# Mutating a minibinder against a TrmB C-terminal domain-containing protein

The target was the transcription regulator TrmB C-terminal domain-containing protein from Candidatus Nitrosotalea sp. TS.

Target sequence: MQERELTELWNEIPAFMVETSDTKKEKMQMLQGTPQINSKIKSLINNTKDELCLFCTEKDLSRLYYADFFELLSDSISDFKIIVSPARKMPEHARQIDRNKIKIMPGNKWGELCFLVRDSDEVMFFLRNANHISHNVFAMWADSPALIASMRMLFELCWTNSENVY

Starting minibinder: GREEVAVRAELSPEEAEEIRPLLRDFAAAVQDLIRVLKQKGVSPEKKEDAKKKYRKASKKVRKAFRRAFRAREKQ

Backbone model:
């Protein structure tokens, strides 16, 4: 049942249970401050081959706008999707984005994490301290396949449910 | 004041070992939530339980990252 299902999950990742393999731990990075976060986002955009999925707040969207990422997205990626939450109307900065590429979602109940997934290869989470403008923004980047798959599936679920917020 | 200029910090081995299982638990909670939300005939109570487990796992991840951030902030 539950214990058996969890055991099967762990068995599907034997690298964490076998000392004899050259198993590498999944990588994680903590990024602090707007310049480093923006540099990483630019790298993620430039390396996207299939799709970039962004789940963010209006404040996150503003940061992307003022860092000129909307032009970078349009020039560099054939496919991207943005969900802005919480939002009840399309934010002003979002009007510059192709309407088919952005949706809004009222308050979300999935937690406070805002995230970006590049293809099936990388995920980045944005974390904030209490409504400070820029100084207290930090992010976590990871390449865990299970986490990436999970966040991509969550994004698609939210995208489907956000399609007709107008 | 001196703003810390360490704009990218690697997690210490101790921090990474604390956070890695929390990320696995979070990923599992997300997958379970999606499975429950896609199942036909699932009761509202089961859906809410899955959402609660997701929120709890998410909170643990956030707390661990905030601790790692504070350890570097010092000020």
């Amino acid at each position: 049942m539950q214990e058996r299902e969890l055991t099967e999950l762990w068995n599907e990742i034997p690298a964490f249970m076998v000392e004899t393999s050259d198993t590498k731990k999944e990588k994680m990075q903590m990024l602090q401050g707007t310049p480093q976060i923006n540099s990483k986002i630019k790298s993620l955009i430039n390396n996207t081959k299939d799709e970039l999925c962004l789940f963010c707040t209006e404040k996150d969207l503003s940061r992307l706008y003022y860092a000129d990422f909307f032009e970078l997205l349009s020039d560099s990626i054939s496919d991207f999707k943005i969900i802005v939450s919480p939002a009840r109307k399309m934010p002003e900065h979002a009007r510059q984005i192709d309407r088919n590429k952005i949706k809004i979602m009222p308050g979300n109940k999935w937690g406070e994490l805002c995230f970006l997934v590049r293809d099936s290869d990388e995920v980045m989470f944005f974390l904030r301290n209490a409504n400070h403008i820029s100084h207290n923004v930090f992010a976590m980047w990871a390449d865990s396949p299970a986490l990436i798959a999970s966040m991509r599936m969550l994004f698609e679920l939210c995208w489907t449910n956000s399609e007709n917020v107008y | 004041g001196r703003e810390e200029v360490a704009v990218r910090a690697e997690l210490s081995p101790e921090e990474a070992e604390e956070i890695r299982p929390l990320l696995r638990d979070f990923a599992a909670a997300v997958q379970d939530l999606i499975r429950v939300l896609k199942q036909k005939g699932v009761s509202p109570e089961k859906k809410e339980d899955a959402k609660k487990k997701y929120r709890k796992a998410s909170k643990k991840v956030r707390k661990a990252f905030r601790r790692a951030f504070r350890a570097r902030e010092k000020q």

All structures and binding effects described here were computed, and none was measured.

## 1. R66F

R66F made a better predicted binder than the starting design. In the binder's third helix, Arg66 had formed a salt bridge with the target's Glu112. Phe66 gave that up and settled against target residues Leu127, Asn129 and Phe138, so covering this largely nonpolar patch was probably worth more than the charge pair. This mutant became the reference, the design on which further mutations were made and against which they were judged.

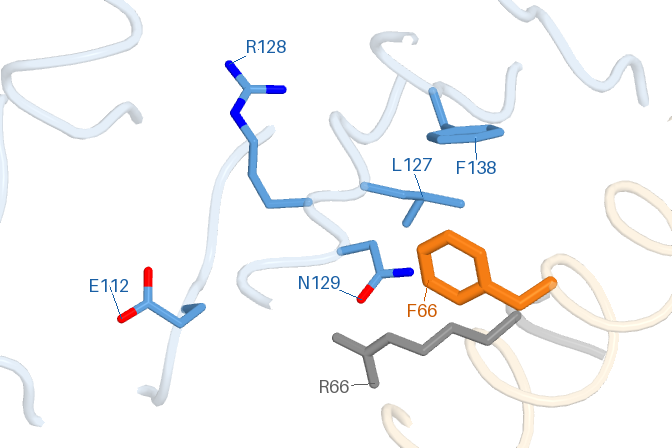
R66F, with the old side chain in gray, the new one in orange, and target residues Glu112, Leu127, Asn129 and Phe138 in blue. In every panel, a dashed line is a polar contact in that particular model; some don't hold up in repeat predictions, and the text doesn't count them.

## 2. Q31A

The Q31A mutant was expected to be a stronger binder than the reference. Gln31, in the binder's second helix, had lain against the target's Ser150 and hydrogen-bonded to it, whereas Ala31 only grazed it. Losing a bond does not explain a gain, but alanine favors helices, and its small size may have let the binder seat better. Elsewhere, binder Leu23 picked up target Met140. Q31A joined R66F in the reference.

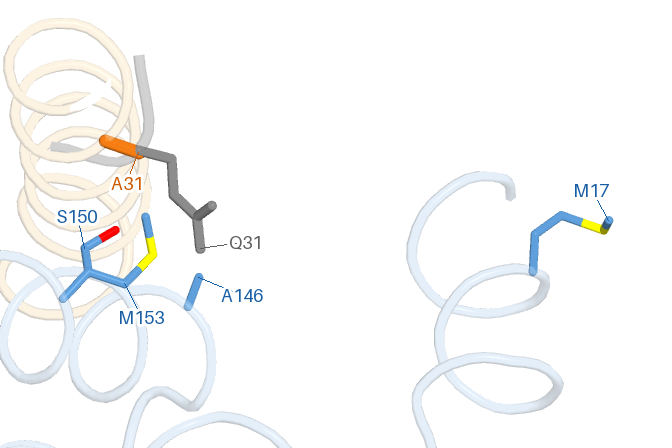
Q31A near the target's Ala146, Ser150 and Met153.

## 3. F69M

F69M gave a poorer predicted binder and was dropped. Late in the third helix, the binder's Phe69 had spanned the target's Met30, Leu31, Gln32 and Phe138. Met69 reached only Phe138, suggesting that a slim, flexible chain could not cover the surface as a broad ring did.

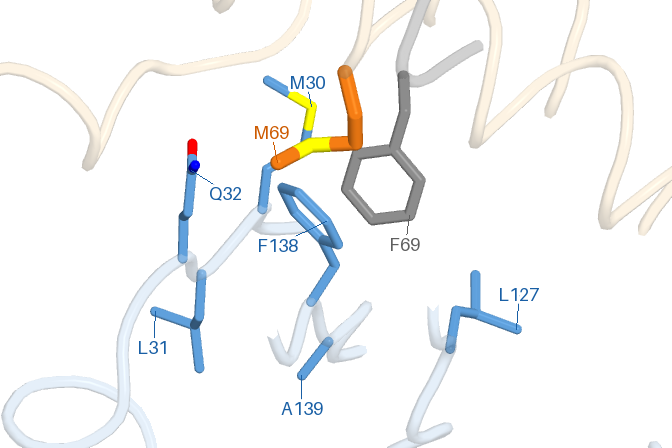
F69M among target residues Met30, Leu31, Gln32 and Phe138.

## 4. L11F/F69R

The L11F/F69R mutant was expected to be a far weaker binder, and neither mutation was kept. In the loop after the binder's first helix, Phe11 retained leucine's contacts with target Met28 and Met30 and added Gln29. Arg69 held on to target Phe138 alone, and the binder shifted on the target. Putting a charge in place of the Phe69 ring was a plausible cause, although the paired mutations could not be separated.

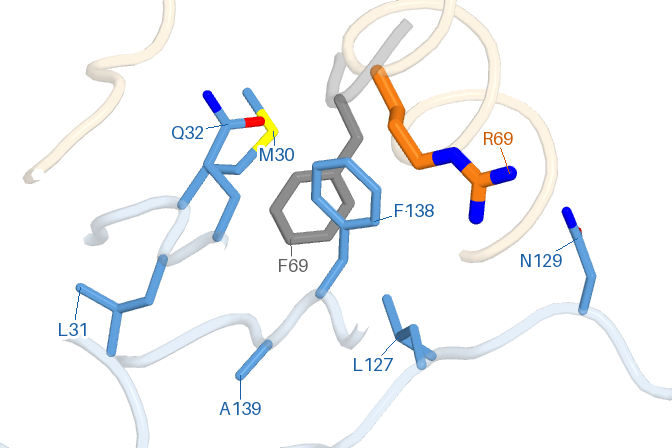
The F69R mutation of the pair, with the target's Met30, Leu31, Gln32 and Phe138.

## 5. F69L

With F69L, the design was a much poorer predicted binder, so Phe69 stayed. Leu69 still touched the target's Met30, Gln32 and Phe138 but missed Leu31, and the salt bridge from binder Arg24 to target Glu26 disappeared. The contacts did not explain why leucine fared worse than methionine, which touched less. Both results suggested that this site needed the shape of phenylalanine as well as its hydrophobicity.

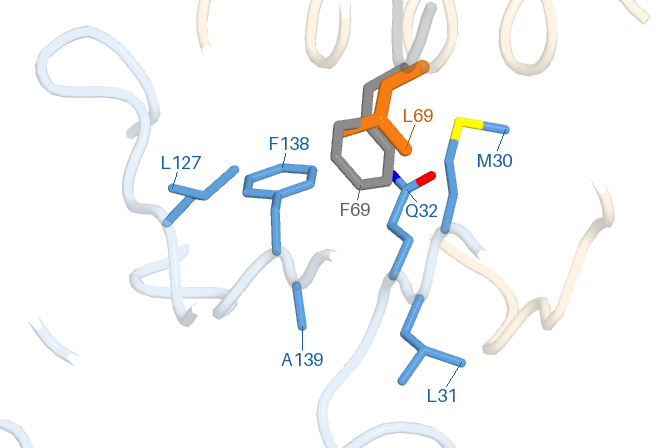
F69L beside target residues Met30, Leu31, Gln32 and Phe138.

## 6. F26M

F26M was expected to make a far weaker binder and was discarded. From the second helix, the binder's Phe26 had rested on the target's Phe125, Leu147 and Met151. Met26 lost Met151, as did nearby binder Val30, and binder Tyr54 lost its hydrogen bond to the backbone of target Trp110. The rigid ring seemed to fill this hydrophobic site in a way that also supported other parts of the interface.

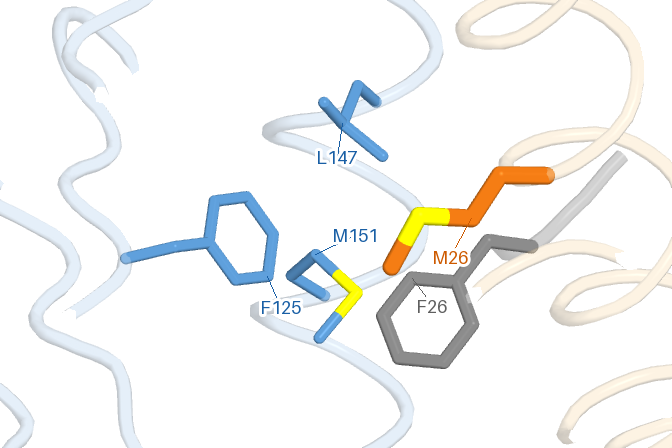
F26M with the target's Phe125, Leu147 and Met151.

## 7. F65T

The F65T mutant was a poorer predicted binder and was not carried forward. Phe65, in the binder's third helix, had covered target Met30 and Met140. Thr65 kept Met140 and touched Leu127, but lost Met30. A short, partly polar side chain probably left this greasy surface underfilled, and threonine is also less comfortable in a helix.

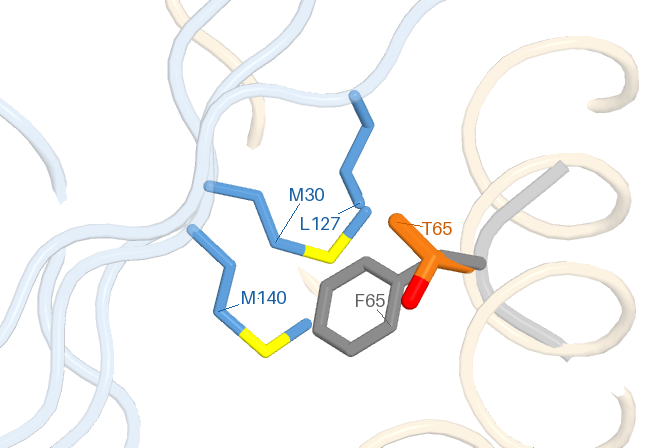
F65T near target Met30, Leu127 and Met140, with the old binder superimposed on the new pose.

## 8. R20M

R20M produced a much poorer predicted binder and was set aside. In the second helix, the binder's Arg20 had lain along target Lys25 and Met28 and hydrogen-bonded to the backbone of Glu26, despite the like charge on Lys25. The mutant could not be placed reliably on the target, so its contacts could not be read. Methionine cannot supply that hydrogen bond, which may have helped position the binder.

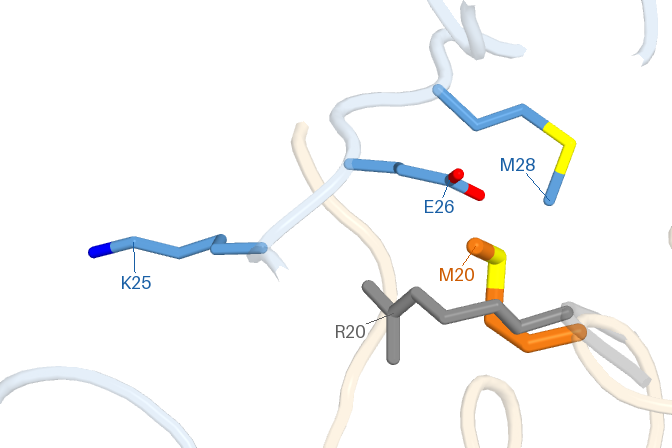
R20M with target residues Lys25, Glu26 and Met28.

## 9. F26L/F69Y

F26L/F69Y was expected to be a far weaker binder, leaving the reference unchanged. The binder moved, with Leu26 retaining only target Leu147 and Tyr69 only target Met30. Both positions had already proved sensitive, so either the smaller side chain at 26 or the added hydroxyl at 69 could have been responsible.

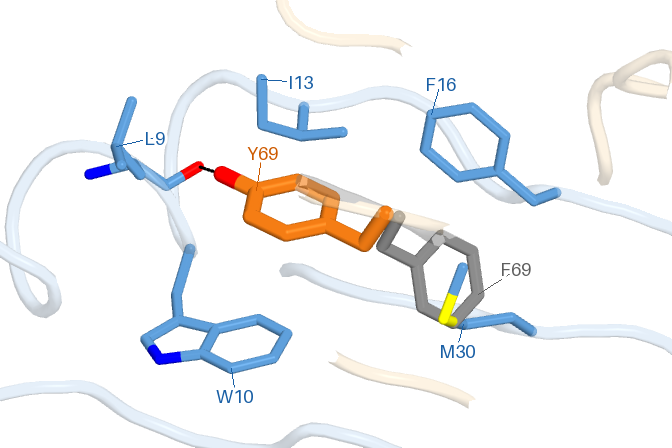
The F69Y mutation of the pair near target Trp10, Phe16 and Met30, with the old binder overlaid on the new pose.

## 10. L33V

L33V was neither a better nor a poorer predicted binder, and was not adopted. Like leucine, valine at this spot in the binder's second helix leaned on the target's Trp110. A smaller nonpolar group apparently sufficed to meet the indole.

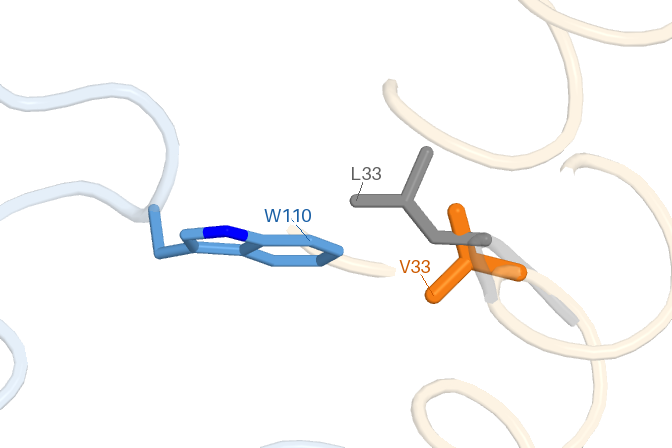
L33V next to the target's Trp110.

## 11. A29K/S58K

The A29K/S58K mutant was expected to be a stronger binder. Neither Ala29 in the binder's second helix nor Ser58 in its third had engaged the target consistently. Lys29 still did not, but Lys58 was long enough to donate a hydrogen bond to the backbone of target Trp110. Binder Arg20 also gained a salt bridge with target Glu26, and binder Leu37 met target Lys109. Lys58 offered the more direct explanation, but neither mutation was tested alone. Both entered the reference.

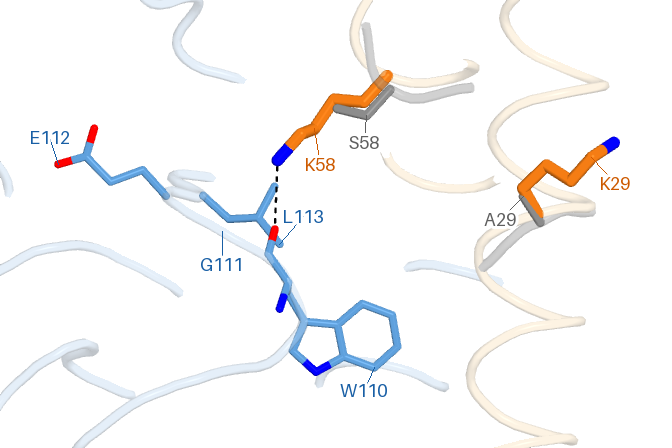
A29K/S58K, shown with target residues Trp110, Gly111, Glu112 and Leu113.

## 12. F65Y

F65Y made a comparable predicted binder, and the reference kept Phe65. Tyrosine covered the target's Met30, Leu127 and Met140, just as phenylalanine did in the current reference. Taken with the threonine result, this suggested that a large ring mattered here and that an extra hydroxyl could be accommodated.

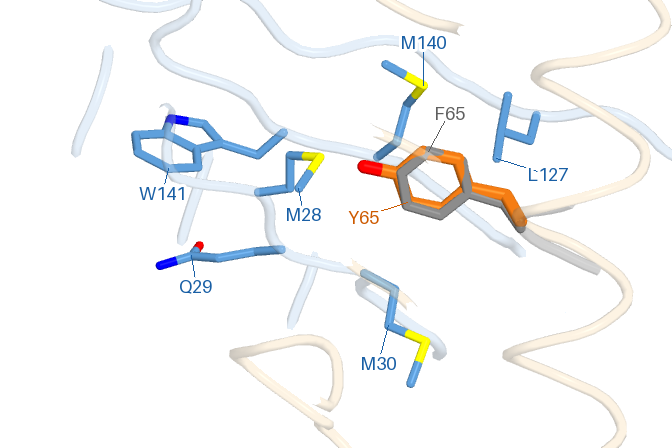
F65Y among the target's Met30, Leu127 and Met140.

## 13. Y54T/F66N

Y54T/F66N was a far poorer predicted binder, and both mutations were dropped. In the third helix, the binder's Tyr54 had pressed against target Trp110 and hydrogen-bonded to its backbone, while Thr54 made no lasting contact. Asn66 kept target Phe138 but lost Leu127, Arg128 and Asn129. The binder shifted, and its Ile34 and Leu37 came off Trp110 too. Replacing rings with short polar groups probably loosened the third helix, though the share of each mutation was unclear.

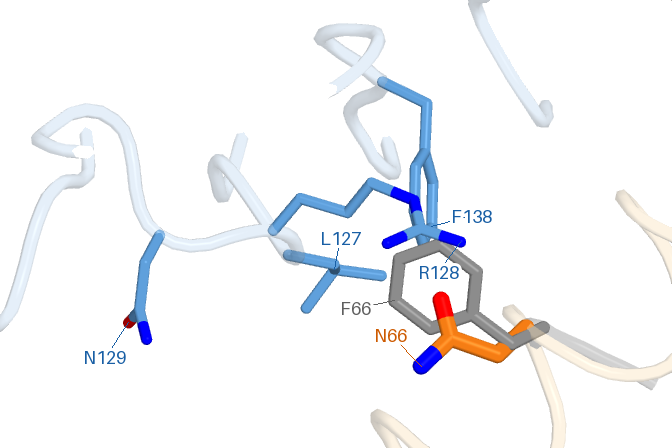
The F66N mutation of the pair, with target Leu127, Arg128, Asn129 and Phe138.

## 14. R62E

The R62E mutant was expected to bind about as strongly as the reference and was not retained. Arg62, in the binder's third helix, had only brushed target Arg128 and Ala130, and Glu62 similarly skimmed Leu127 and Arg128. Such slight contact may explain why reversing the charge mattered so little. Binder Lys58 switched its hydrogen bond from the backbone of target Trp110 to that of Glu112, with no evident net cost.

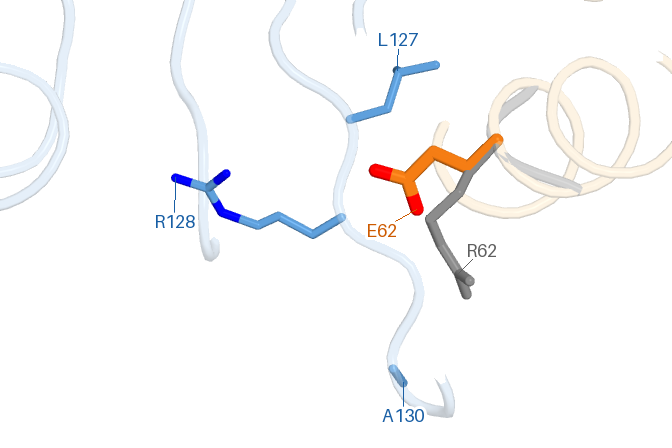
R62E near target residues Leu127, Arg128 and Ala130.

## 15. Y54F

Y54F was expected to be a much weaker binder, so Tyr54 remained. The binder's Phe54 still lay against target Trp110 but, lacking the hydroxyl, could not hydrogen-bond to its backbone. Binder Ile34 also lost Trp110, and binder Leu37 lost target Lys109. The hydroxyl therefore seemed to secure the binder against this target loop. Its loss might also have been enough to account for the Y54T/F66N result.

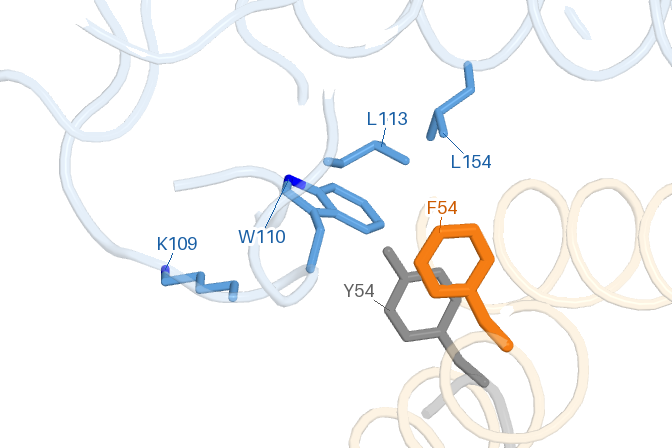
Y54F with the target's Lys109, Trp110, Leu113 and Leu154.

## 16. L11A

L11A left the design an equally good predicted binder and was not taken up. Unlike leucine, the binder's Ala11 did not reach target Met30, but it still touched Met28 and formed a backbone-to-backbone hydrogen bond with it. Binder Ala9 made a similar bond with Met30, while binder Arg20 lost its salt bridge to target Glu26. The loop appeared to make up for lost packing by pairing with the target strand.

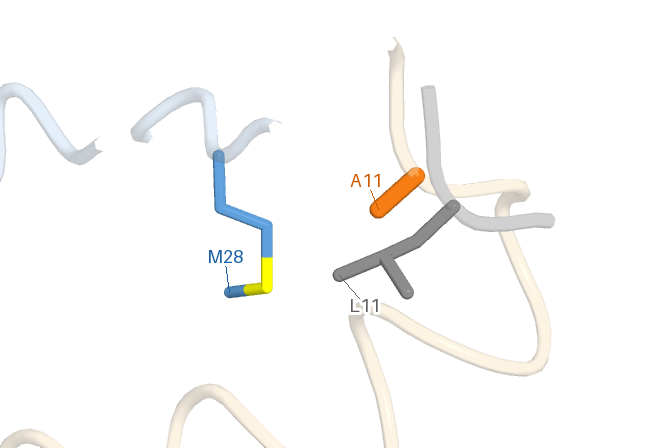
L11A beside target Met28, with the old binder superimposed on the new pose.

## 17. E73D

The E73D mutant was expected to be neither a stronger nor a weaker binder, and Glu73 was kept. Near the end of the binder's third helix, both acids made only glancing contact with the target's Gln32, so shortening the side chain probably had little to disturb.

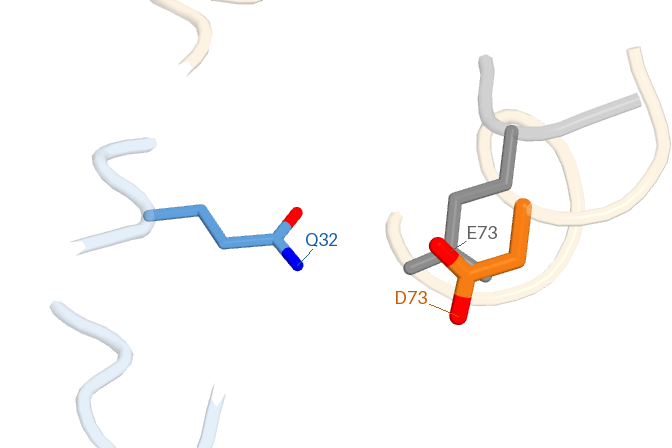
E73D near the target's Gln32.

## 18. F66M

F66M gave a similar predicted binder and did not replace the reference. The binder's Met66 retained target Phe138 while losing Leu127, Arg128 and Asn129. The earlier gain over arginine thus may have come mainly from placing a nonpolar group against Phe138, with no strict need for a ring.

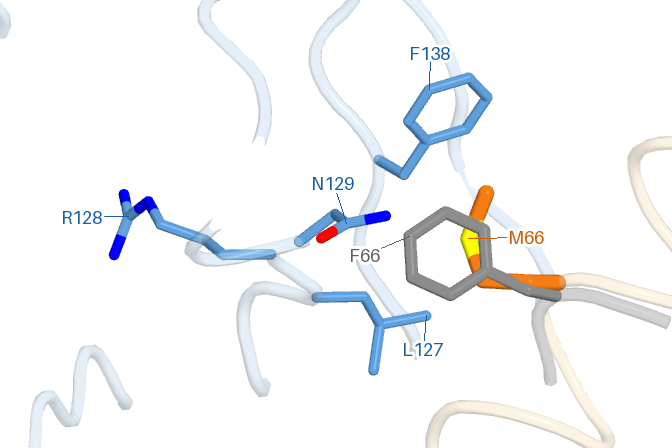
F66M with target residues Leu127, Arg128, Asn129 and Phe138.

## What the target asks of a binder

The best design was the mutant from step 11, carrying A29K/Q31A/S58K/R66F. It was a far better predicted binder than the starting design, and its interface was modelled with confidence.

Final sequence: GREEVAVRAELSPEEAEEIRPLLRDFAAKVADLIRVLKQKGVSPEKKEDAKKKYRKAKKKVRKAFFRAFRAREKQ

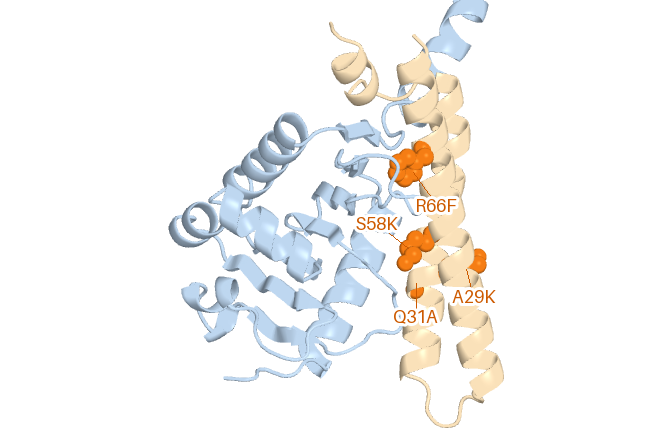
The final complex, with the target in pale blue, the binder in pale orange, and side chains that differ from the start as orange spheres.

The predictions favored aromatic anchors on the binder's second and third helices. These were Phe26 against target Phe125 and Leu147, phenylalanine or tyrosine at 65 over target Met30, Leu127 and Met140, and Phe69 between target Met30 to Gln32 and Phe138. At binder position 66, phenylalanine was preferred to arginine, and methionine served about as well as phenylalanine.

The favored polar groups reached the target's backbone: the binder's Tyr54 hydroxyl to Trp110, and its Arg20 to Glu26. Lys58 added another such bond, though its benefit was seen only together with Lys29. Alanine was preferred to glutamine at binder position 31, facing target Ser150, while positions 11, 33, 62 and 73 tolerated the single changes tried. The changes the predictions most consistently disfavored were replacing the binder's rings at 26, 65 or 69 with nonaromatic side chains, and removing the hydrogen-bonding groups of its Arg20 or Tyr54.